# Designing a nanobody against a Pseudomonas DUF4224 domain-containing protein

Target sequence: MDGIQFLSHEDVCTLTGAKTKAGQVMVLKRNGIRHTIKRNGWPCVITSALMSEPVATIEKQVWQPRKAG

Starting nanobody, numbered sequentially along the chain: QVKLEESGGGSVQTGGSLRLTCAASGRTSGIVVMGWFRQAPGKEREFVSGIIWSGGITGYADSVKGRFTISRDNAKNTVDLQMNSLKPEDTAIYYCAAIAYDPDRRGGNLWNYWGQGTQVTVSS

Every structure and effect described here comes from computation, not measurement.

## 1. I57R + G107K

What does I57R + G107K do to predicted affinity for the target?

Result: It leaves it about unchanged. In the binder's CDR2, arginine rests against target Q5 just as isoleucine does. In CDR3, lysine turns a glancing contact into packing against target N31 and G32, with no net benefit. The starting design remains the baseline.

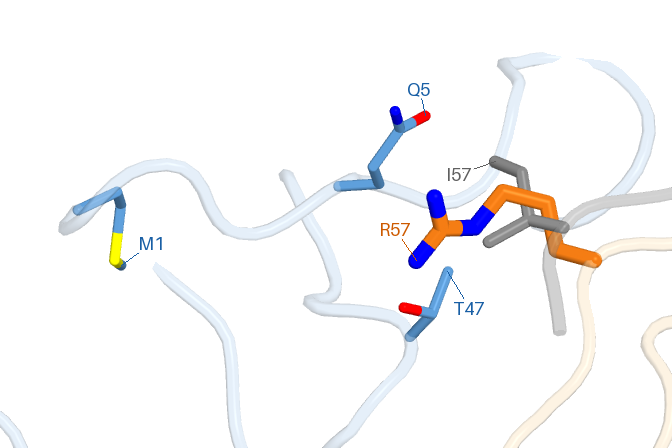
I57R near target M1, Q5 and T47, with the old side chain gray, the new one orange and target residues blue. Only one of the repeated predictions is pictured each time, with dashes for its possible hydrogen bonds; the text goes by what most predictions agree on, which may be fewer bonds.

## 2. I57L + R106N

Does I57L + R106N retain, exceed or fall short of the baseline's predicted binding?

Result: It roughly retains it. Leucine keeps the contact with target Q5. R106N removes a positive CDR3 charge from beside target R66, but also gives up packing against it, and in the shifted pose asparagine only grazes target R30 and N31. These effects may cancel. The baseline stays.

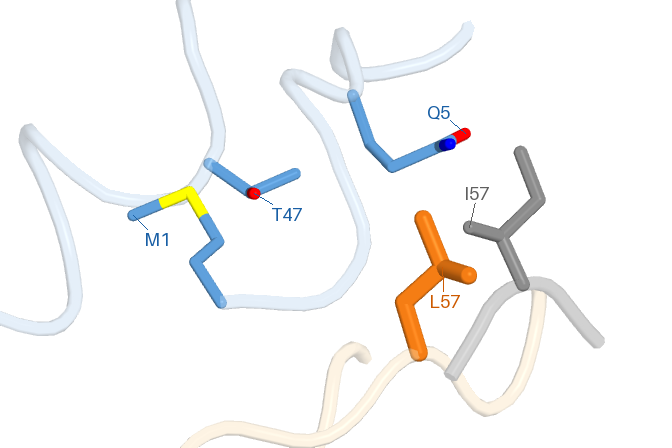
I57L beside target M1, Q5 and T47.

## 3. G107Q + L110R

Is G107Q + L110R predicted to hurt the interaction?

Result: No, it should help, and this variant becomes the baseline. In CDR3, arginine keeps leucine's packing against target I33 and L50 while adding hydrogen bonds to the backbone of target A49, L50 and E53. As the pose shifts, binder W111 trades its bond to target L50 for packing on target M51, and binder F37 leaves target P54. Q107 hardly reaches the target, so R110, with its greasy stem and hydrogen-bonding tip, is the likelier contributor.

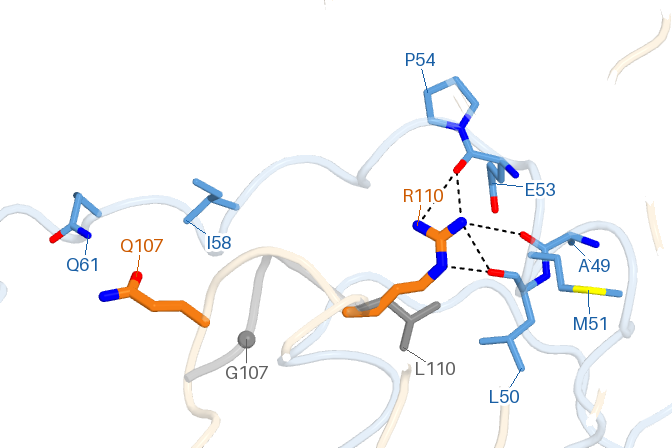
L110R and G107Q, with target A49, L50, M51 and E53 among the residues drawn.

## 4. R105V + R110L

Is R105V + R110L expected to enhance or reduce affinity?

Result: It is expected to reduce it sharply, so the baseline stands. Leucine cannot make arginine's side-chain hydrogen bonds and now packs only against target I33. The pose moves, and binder W111 comes off target M51. R105V removes just a faint CDR3 contact with target N31, though it may share the blame.

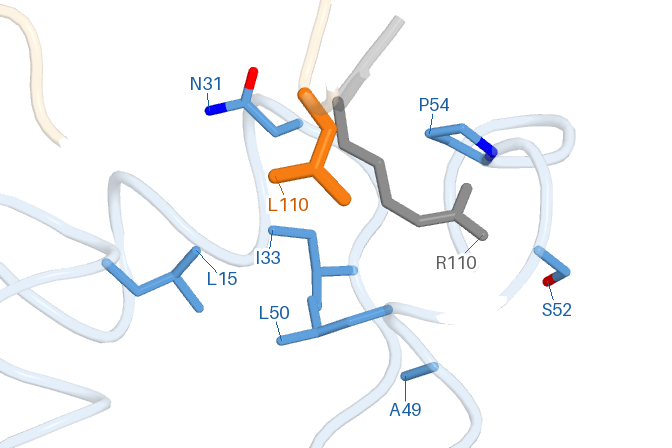
R110L among target I33, A49 and L50.

## 5. S29D + R110L

How does S29D + R110L affect predicted affinity?

Result: It lowers it, and neither substitution is kept. In CDR1, aspartate skims target T14 as serine does. Leucine packs against target I33 and L50, but the backbone hydrogen bonds disappear, as does binder W111's contact with target M51. Hydrophobic packing alone seems insufficient at position 110.

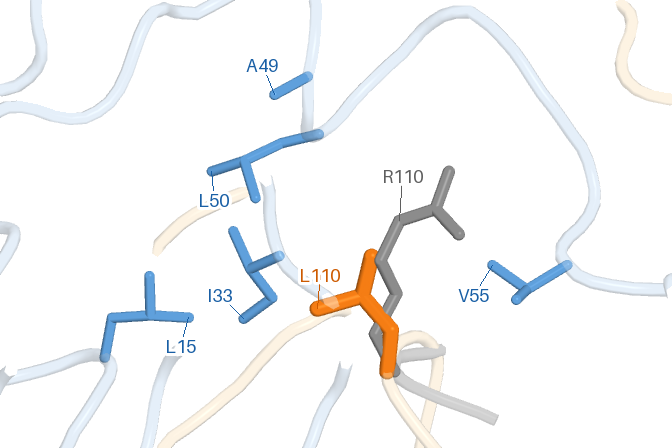
R110L near target I33, A49 and L50, with the old binder laid onto the new pose.

## 6. Y101F + R105S + R110L

Does Y101F + R105S + R110L match, exceed or fall short of the baseline in predicted binding?

Result: It falls short and is set aside. In CDR3, phenylalanine preserves tyrosine's packing on target T16 and G17, while S105 makes no lasting contact. Binder W111 swaps target M51 for its earlier bond to target L50, but position 110 again loses its hydrogen bonds. That recurring loss is the simplest explanation.

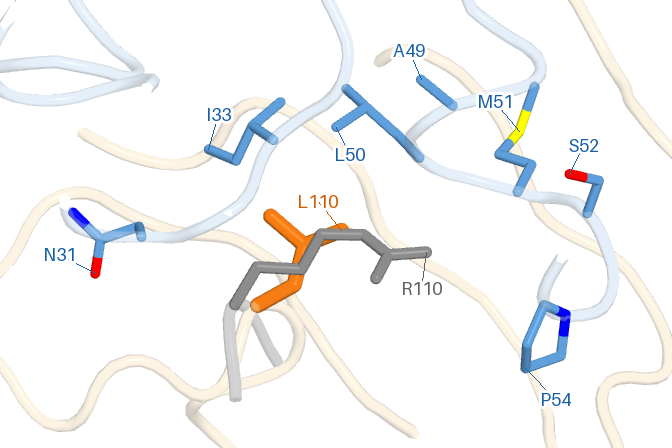
R110L beside target I33, A49, L50 and M51.

## 7. V32R + W111I

Is V32R + W111I likely to harm the modelled interaction?

Result: Yes, severely, and the baseline holds. The variant has no reliable pose, so only the old contacts offer clues. V32 in CDR1 nestles against target L7, T14 and L15, a largely nonpolar patch that probably suits a long, charged arginine poorly. W111I also removes the large ring lying on target M51. Either change could be responsible.

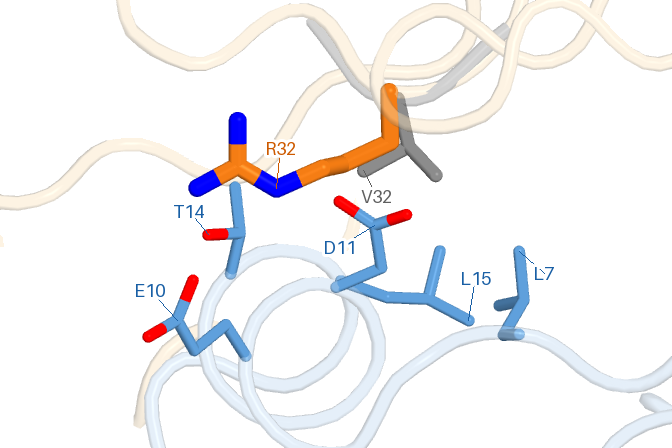
V32R near target L7, T14 and L15, with the variant laid onto the earlier design's pose.

## 8. G30S + V32Y + S54K

Should we expect G30S + V32Y + S54K to raise or lower affinity?

Result: Expect a large drop. The binder cannot be placed with confidence, and the baseline is unchanged. Tyrosine may be too bulky for valine's site, and S54K replaces the CDR2 serine that hydrogen-bonds to target D11. G30S alters a marginal CDR1 contact with target T14. The three effects cannot be separated.

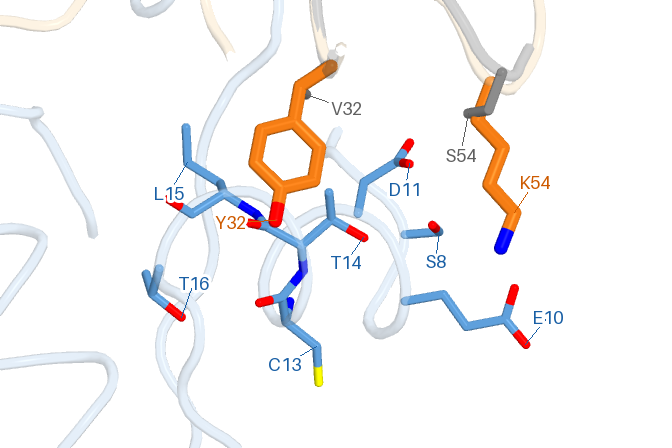
V32Y and S54K near target D11, T14 and L15, with the variant laid onto the earlier design's pose.

## 9. S29R + R110Q

What happens to predicted affinity with S29R + R110Q?

Result: It falls steeply, and the variant is discarded. R29 merely brushes target T14. Glutamine keeps the packing on target I33 and L50, but of arginine's backbone partners it bonds only to target L50. In the altered pose, binder W111 also bonds there and leaves target M51. A shorter, neutral side chain appears unable to stand in for arginine.

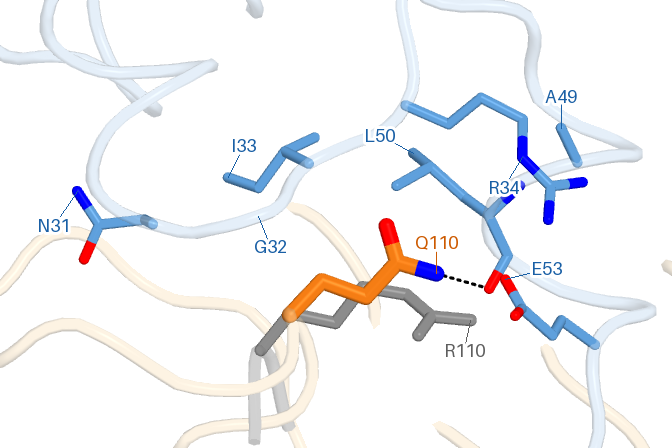
R110Q beside target I33, A49, L50 and E53.

## 10. S29R + G55S + N109V

Does S29R + G55S + N109V retain, surpass or trail the baseline's predicted binding?

Result: It surpasses it, and all three substitutions enter the baseline. In CDR3, N109 only grazes target V55, whereas V109 packs against target N31 and bonds to it through its own backbone. Binder Y101 gains target T14, and binder W111 bonds to the backbone of target M51. Neither R29 nor S55 in CDR2 holds a steady contact, so valine may be settling the loop, although it is not tested alone.

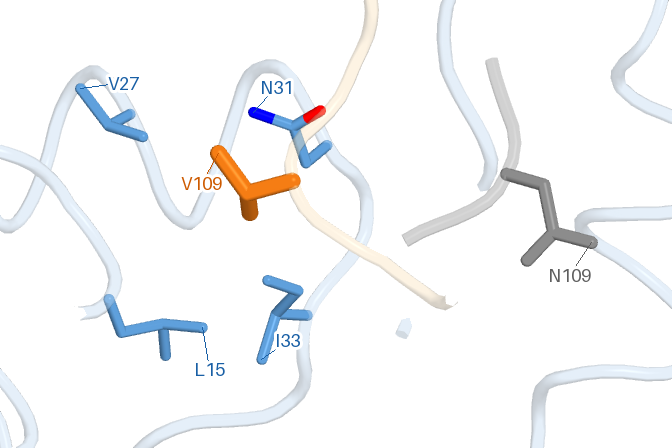
N109V near target L15, V27, N31 and I33, with the old binder laid onto the new pose.

## 11. I57L + R110K

Would I57L + R110K be predicted to hurt binding?

Result: Yes, it likely would, so the baseline stays. In the baseline, R110 packs against target I33 and E53 and bonds to the latter's backbone. Lysine keeps the charge but only skims target N31 in a shifted pose. Binder W111 loses its bond to target M51, though binder V109 gains target I33. L57 keeps target Q5 but loses target T47. Positive charge alone seems inadequate at position 110.

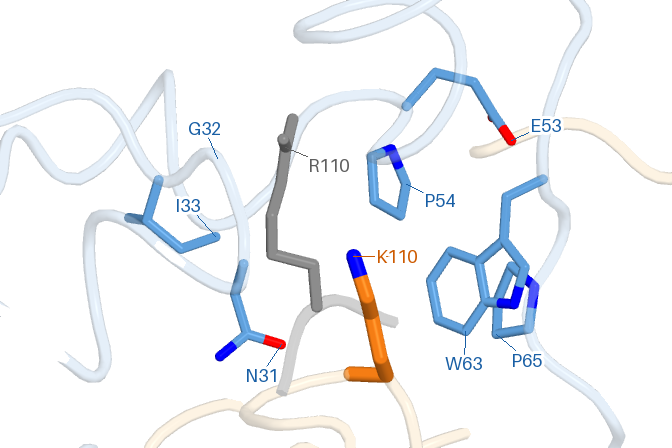
R110K with target N31, I33 and E53.

## 12. G30T + D104N + Q107G

Is G30T + D104N + Q107G expected to be affinity-enhancing or affinity-reducing?

Result: It is expected to be neither, and the baseline is retained. T30 grazes target T14 as glycine does, and CDR3 positions 104 and 107 have no steady target contact before or after. The outcome fits substitutions at the fringe of the interface.

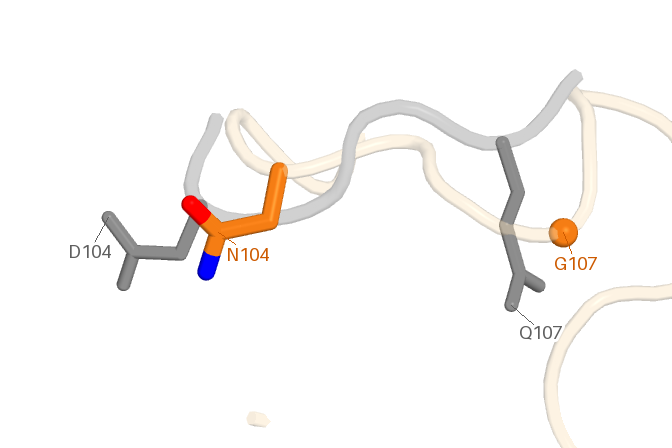
Q107G and D104N, with no target residue close enough to be drawn.

## 13. S54I + Y101N + V109N

What does S54I + Y101N + V109N do to predicted affinity?

Result: It lowers it, and nothing carries forward. Isoleucine lacks the hydroxyl that bonds to target D11. The small N101 only brushes the target's T14 to G17 stretch, where tyrosine's ring packs. N109 leaves target N31 for target V55. Binder R105 gains a bond to target N31, apparently too little to offset these losses.

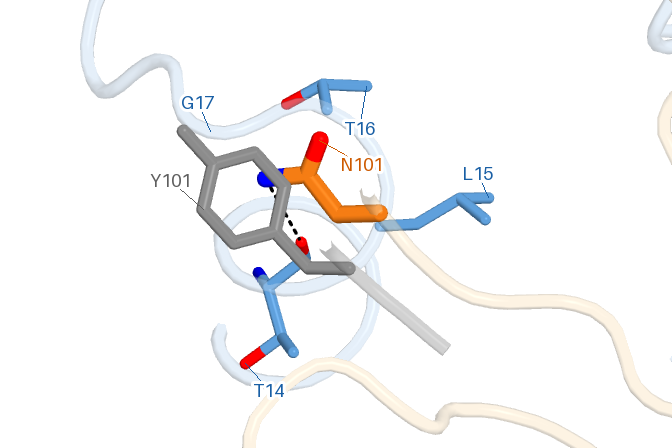
Y101N beside target T14, L15, T16 and G17.

## 14. G30N + Q107G

Does G30N + Q107G retain, exceed or fall short of the baseline's predicted binding?

Result: It exceeds it and becomes the baseline. The pose shifts, bringing G107 lightly against target L15, T16, V27, R30 and N31. Binder G108 forms a backbone-to-backbone hydrogen bond with target L15, while binder V109 loses its bond to target N31. Glycine may let the loop lie closer, but variant 12 includes Q107G without a gain. Its companions therefore seem to matter, although N30's faint contact with target T14 does not explain how.

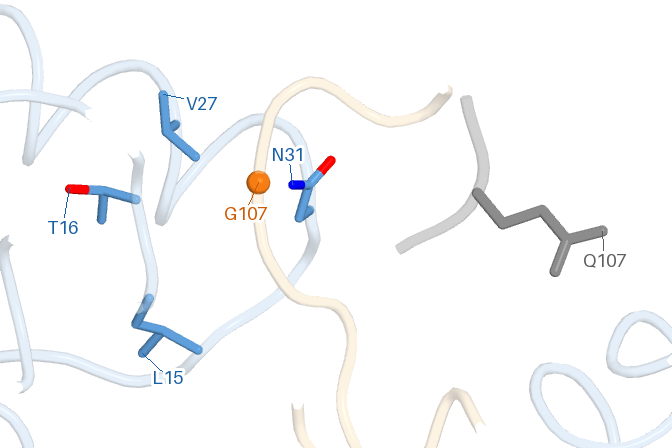
Q107G near target L15, T16, V27 and N31, with the old binder laid onto the new pose.

## 15. N30T + D102S + R105Q

Is N30T + D102S + R105Q likely to weaken predicted binding?

Result: Yes, so the baseline is kept. Binder R105 bonds through its backbone to target R30, whereas Q105 bonds to the backbone of target T16. Binder G108 loses its bond to target L15, although binder V109 regains its bond to target N31 and framework R45 meets target V62. Contacts at binder positions 30 and 102 remain faint or absent. A reseated CDR3 may account for the decline.

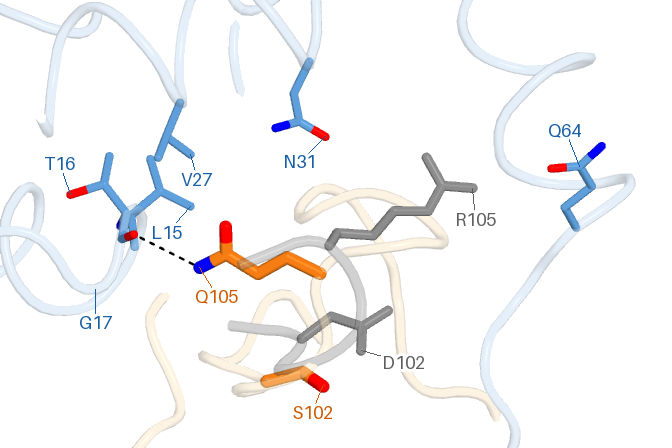
R105Q and D102S near target T16, G17, V27 and N31.

## 16. S54V + Y101F + Y113G

Is S54V + Y101F + Y113G expected to strengthen or weaken affinity?

Result: It is expected to weaken it greatly, leaving the baseline in place. Valine packs on target E10 but gives up serine's bond to target D11, while F101 preserves the ring's contacts. As the pose shifts, binder V32 loses target L7 and D11, and binder G108 its bond to target L15, despite new packing by binder F37 and V109. Y113 has no steady target contact, but might support CDR3 from within.

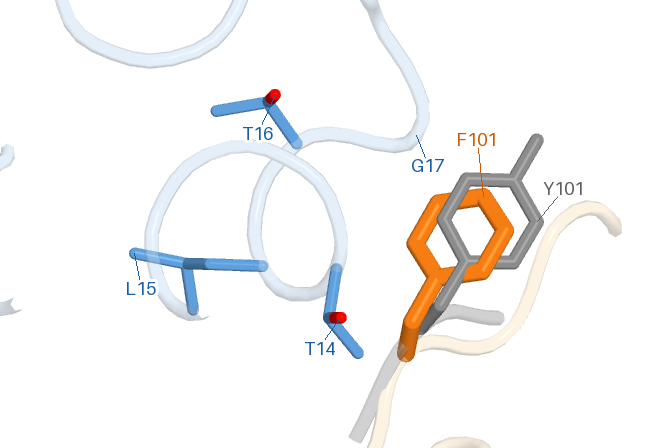
Y101F against target T14, L15, T16 and G17.

## 17. Y101R + R110S

How does predicted affinity respond to Y101R + R110S?

Result: It drops sharply, and the baseline stands. By now R110 bonds to the backbone of target L50 and M51, packs against target L50, E53 and I58, and forms a salt bridge with target E53. The short serine replaces all this with packing on target V55. R101 exchanges target T16 for T14. The pose moves, and binder G108's bond breaks, though binder V109 gains packing. Losing R110 is probably the larger cost.

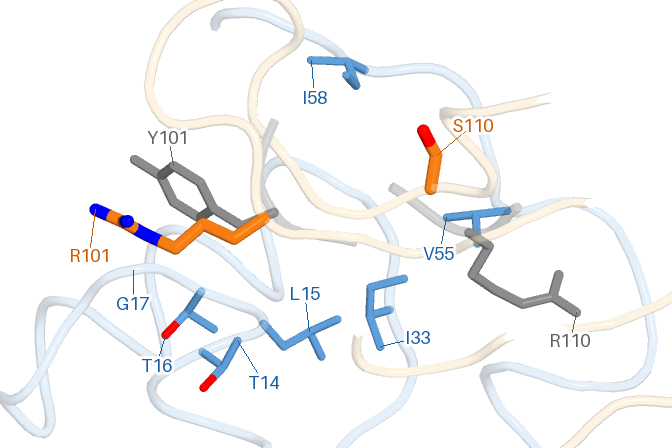
R110S and Y101R with target T14, T16, G17, V55 and I58.

## 18. V32K + I51E

Does V32K + I51E hold, exceed or fall short of the baseline's predicted binding?

Result: It falls far short, yields no dependable pose and is dropped. Lysine puts a long, charged chain where valine fits against target L7, D11, T14 and L15. I51 in CDR2 scarcely meets target M51, but this position usually faces a nanobody's core, so glutamate might disturb the fold.

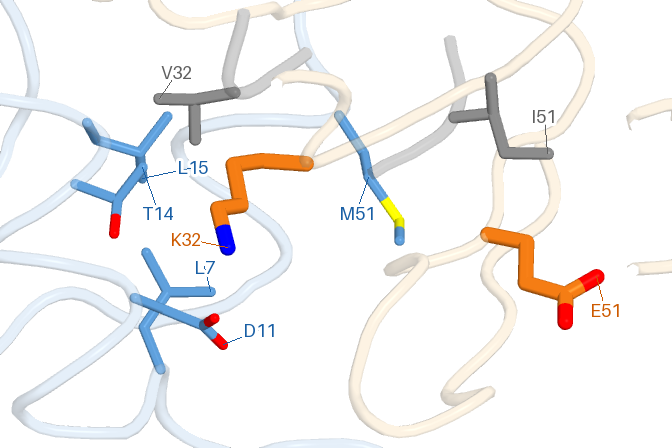
V32K and I51E with target L7, D11, T14, L15 and M51.

## 19. V32Y + D104W

Is V32Y + D104W predicted to hurt the interaction?

Result: Yes, badly, with no trustworthy pose, so the baseline stays. D104 has no steady target contact to lose, though tryptophan could disturb CDR3. Every variant that enlarges V32 ends this way, suggesting a tight site, but each also carries other substitutions.

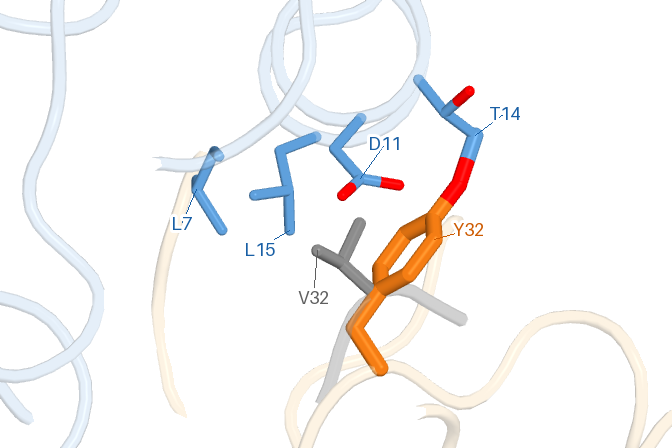
V32Y beside target L7, D11, T14 and L15.

## The best design

Variant 14 is the best overall, differing from the start by S29R + G30N + G55S + N109V + L110R. Its predicted binding is far better than the starting design's, and its modelled interface is moderately confident.

Final sequence: QVKLEESGGGSVQTGGSLRLTCAASGRTRNIVVMGWFRQAPGKEREFVSGIIWSSGITGYADSVKGRFTISRDNAKNTVDLQMNSLKPEDTAIYYCAAIAYDPDRRGGVRWNYWGQGTQVTVSS

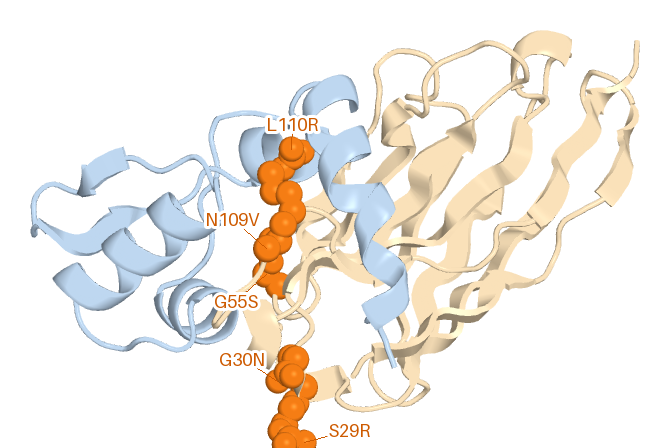
The whole final complex, with the target pale blue, the binder pale orange and side chains that differ from the start as orange spheres.

## What this target wants from a binder

The predictions most consistently favor arginine at binder position 110, where it combines packing, backbone hydrogen bonds and a salt bridge along the target's L50 to E53 stretch. Variants with leucine, glutamine, lysine or serine there all fare worse. Beside it, binder W111 contacts target M51 and I58, while binder V33, F47, I52 and I99 supply further hydrophobic packing around target L50 and M51.

Along the target's L7 to G17 stretch, the predictions favor a compact, nonpolar valine at binder position 32, a serine at 54 to bond with target D11, and an aromatic ring at 101 against target T16 and G17. In CDR3, they favor glycines at 107 and 108 close to target L15, and valine at 109 against target N31. Binder position 57 appears more tolerant.

Avoid bulky or charged residues at binder position 32, and avoid giving up R110 or the S54 hydroxyl. Because every variant combines substitutions, these preferences are inferred from recurring patterns, and the benefit of binder R29, N30 and S55 remains uncertain.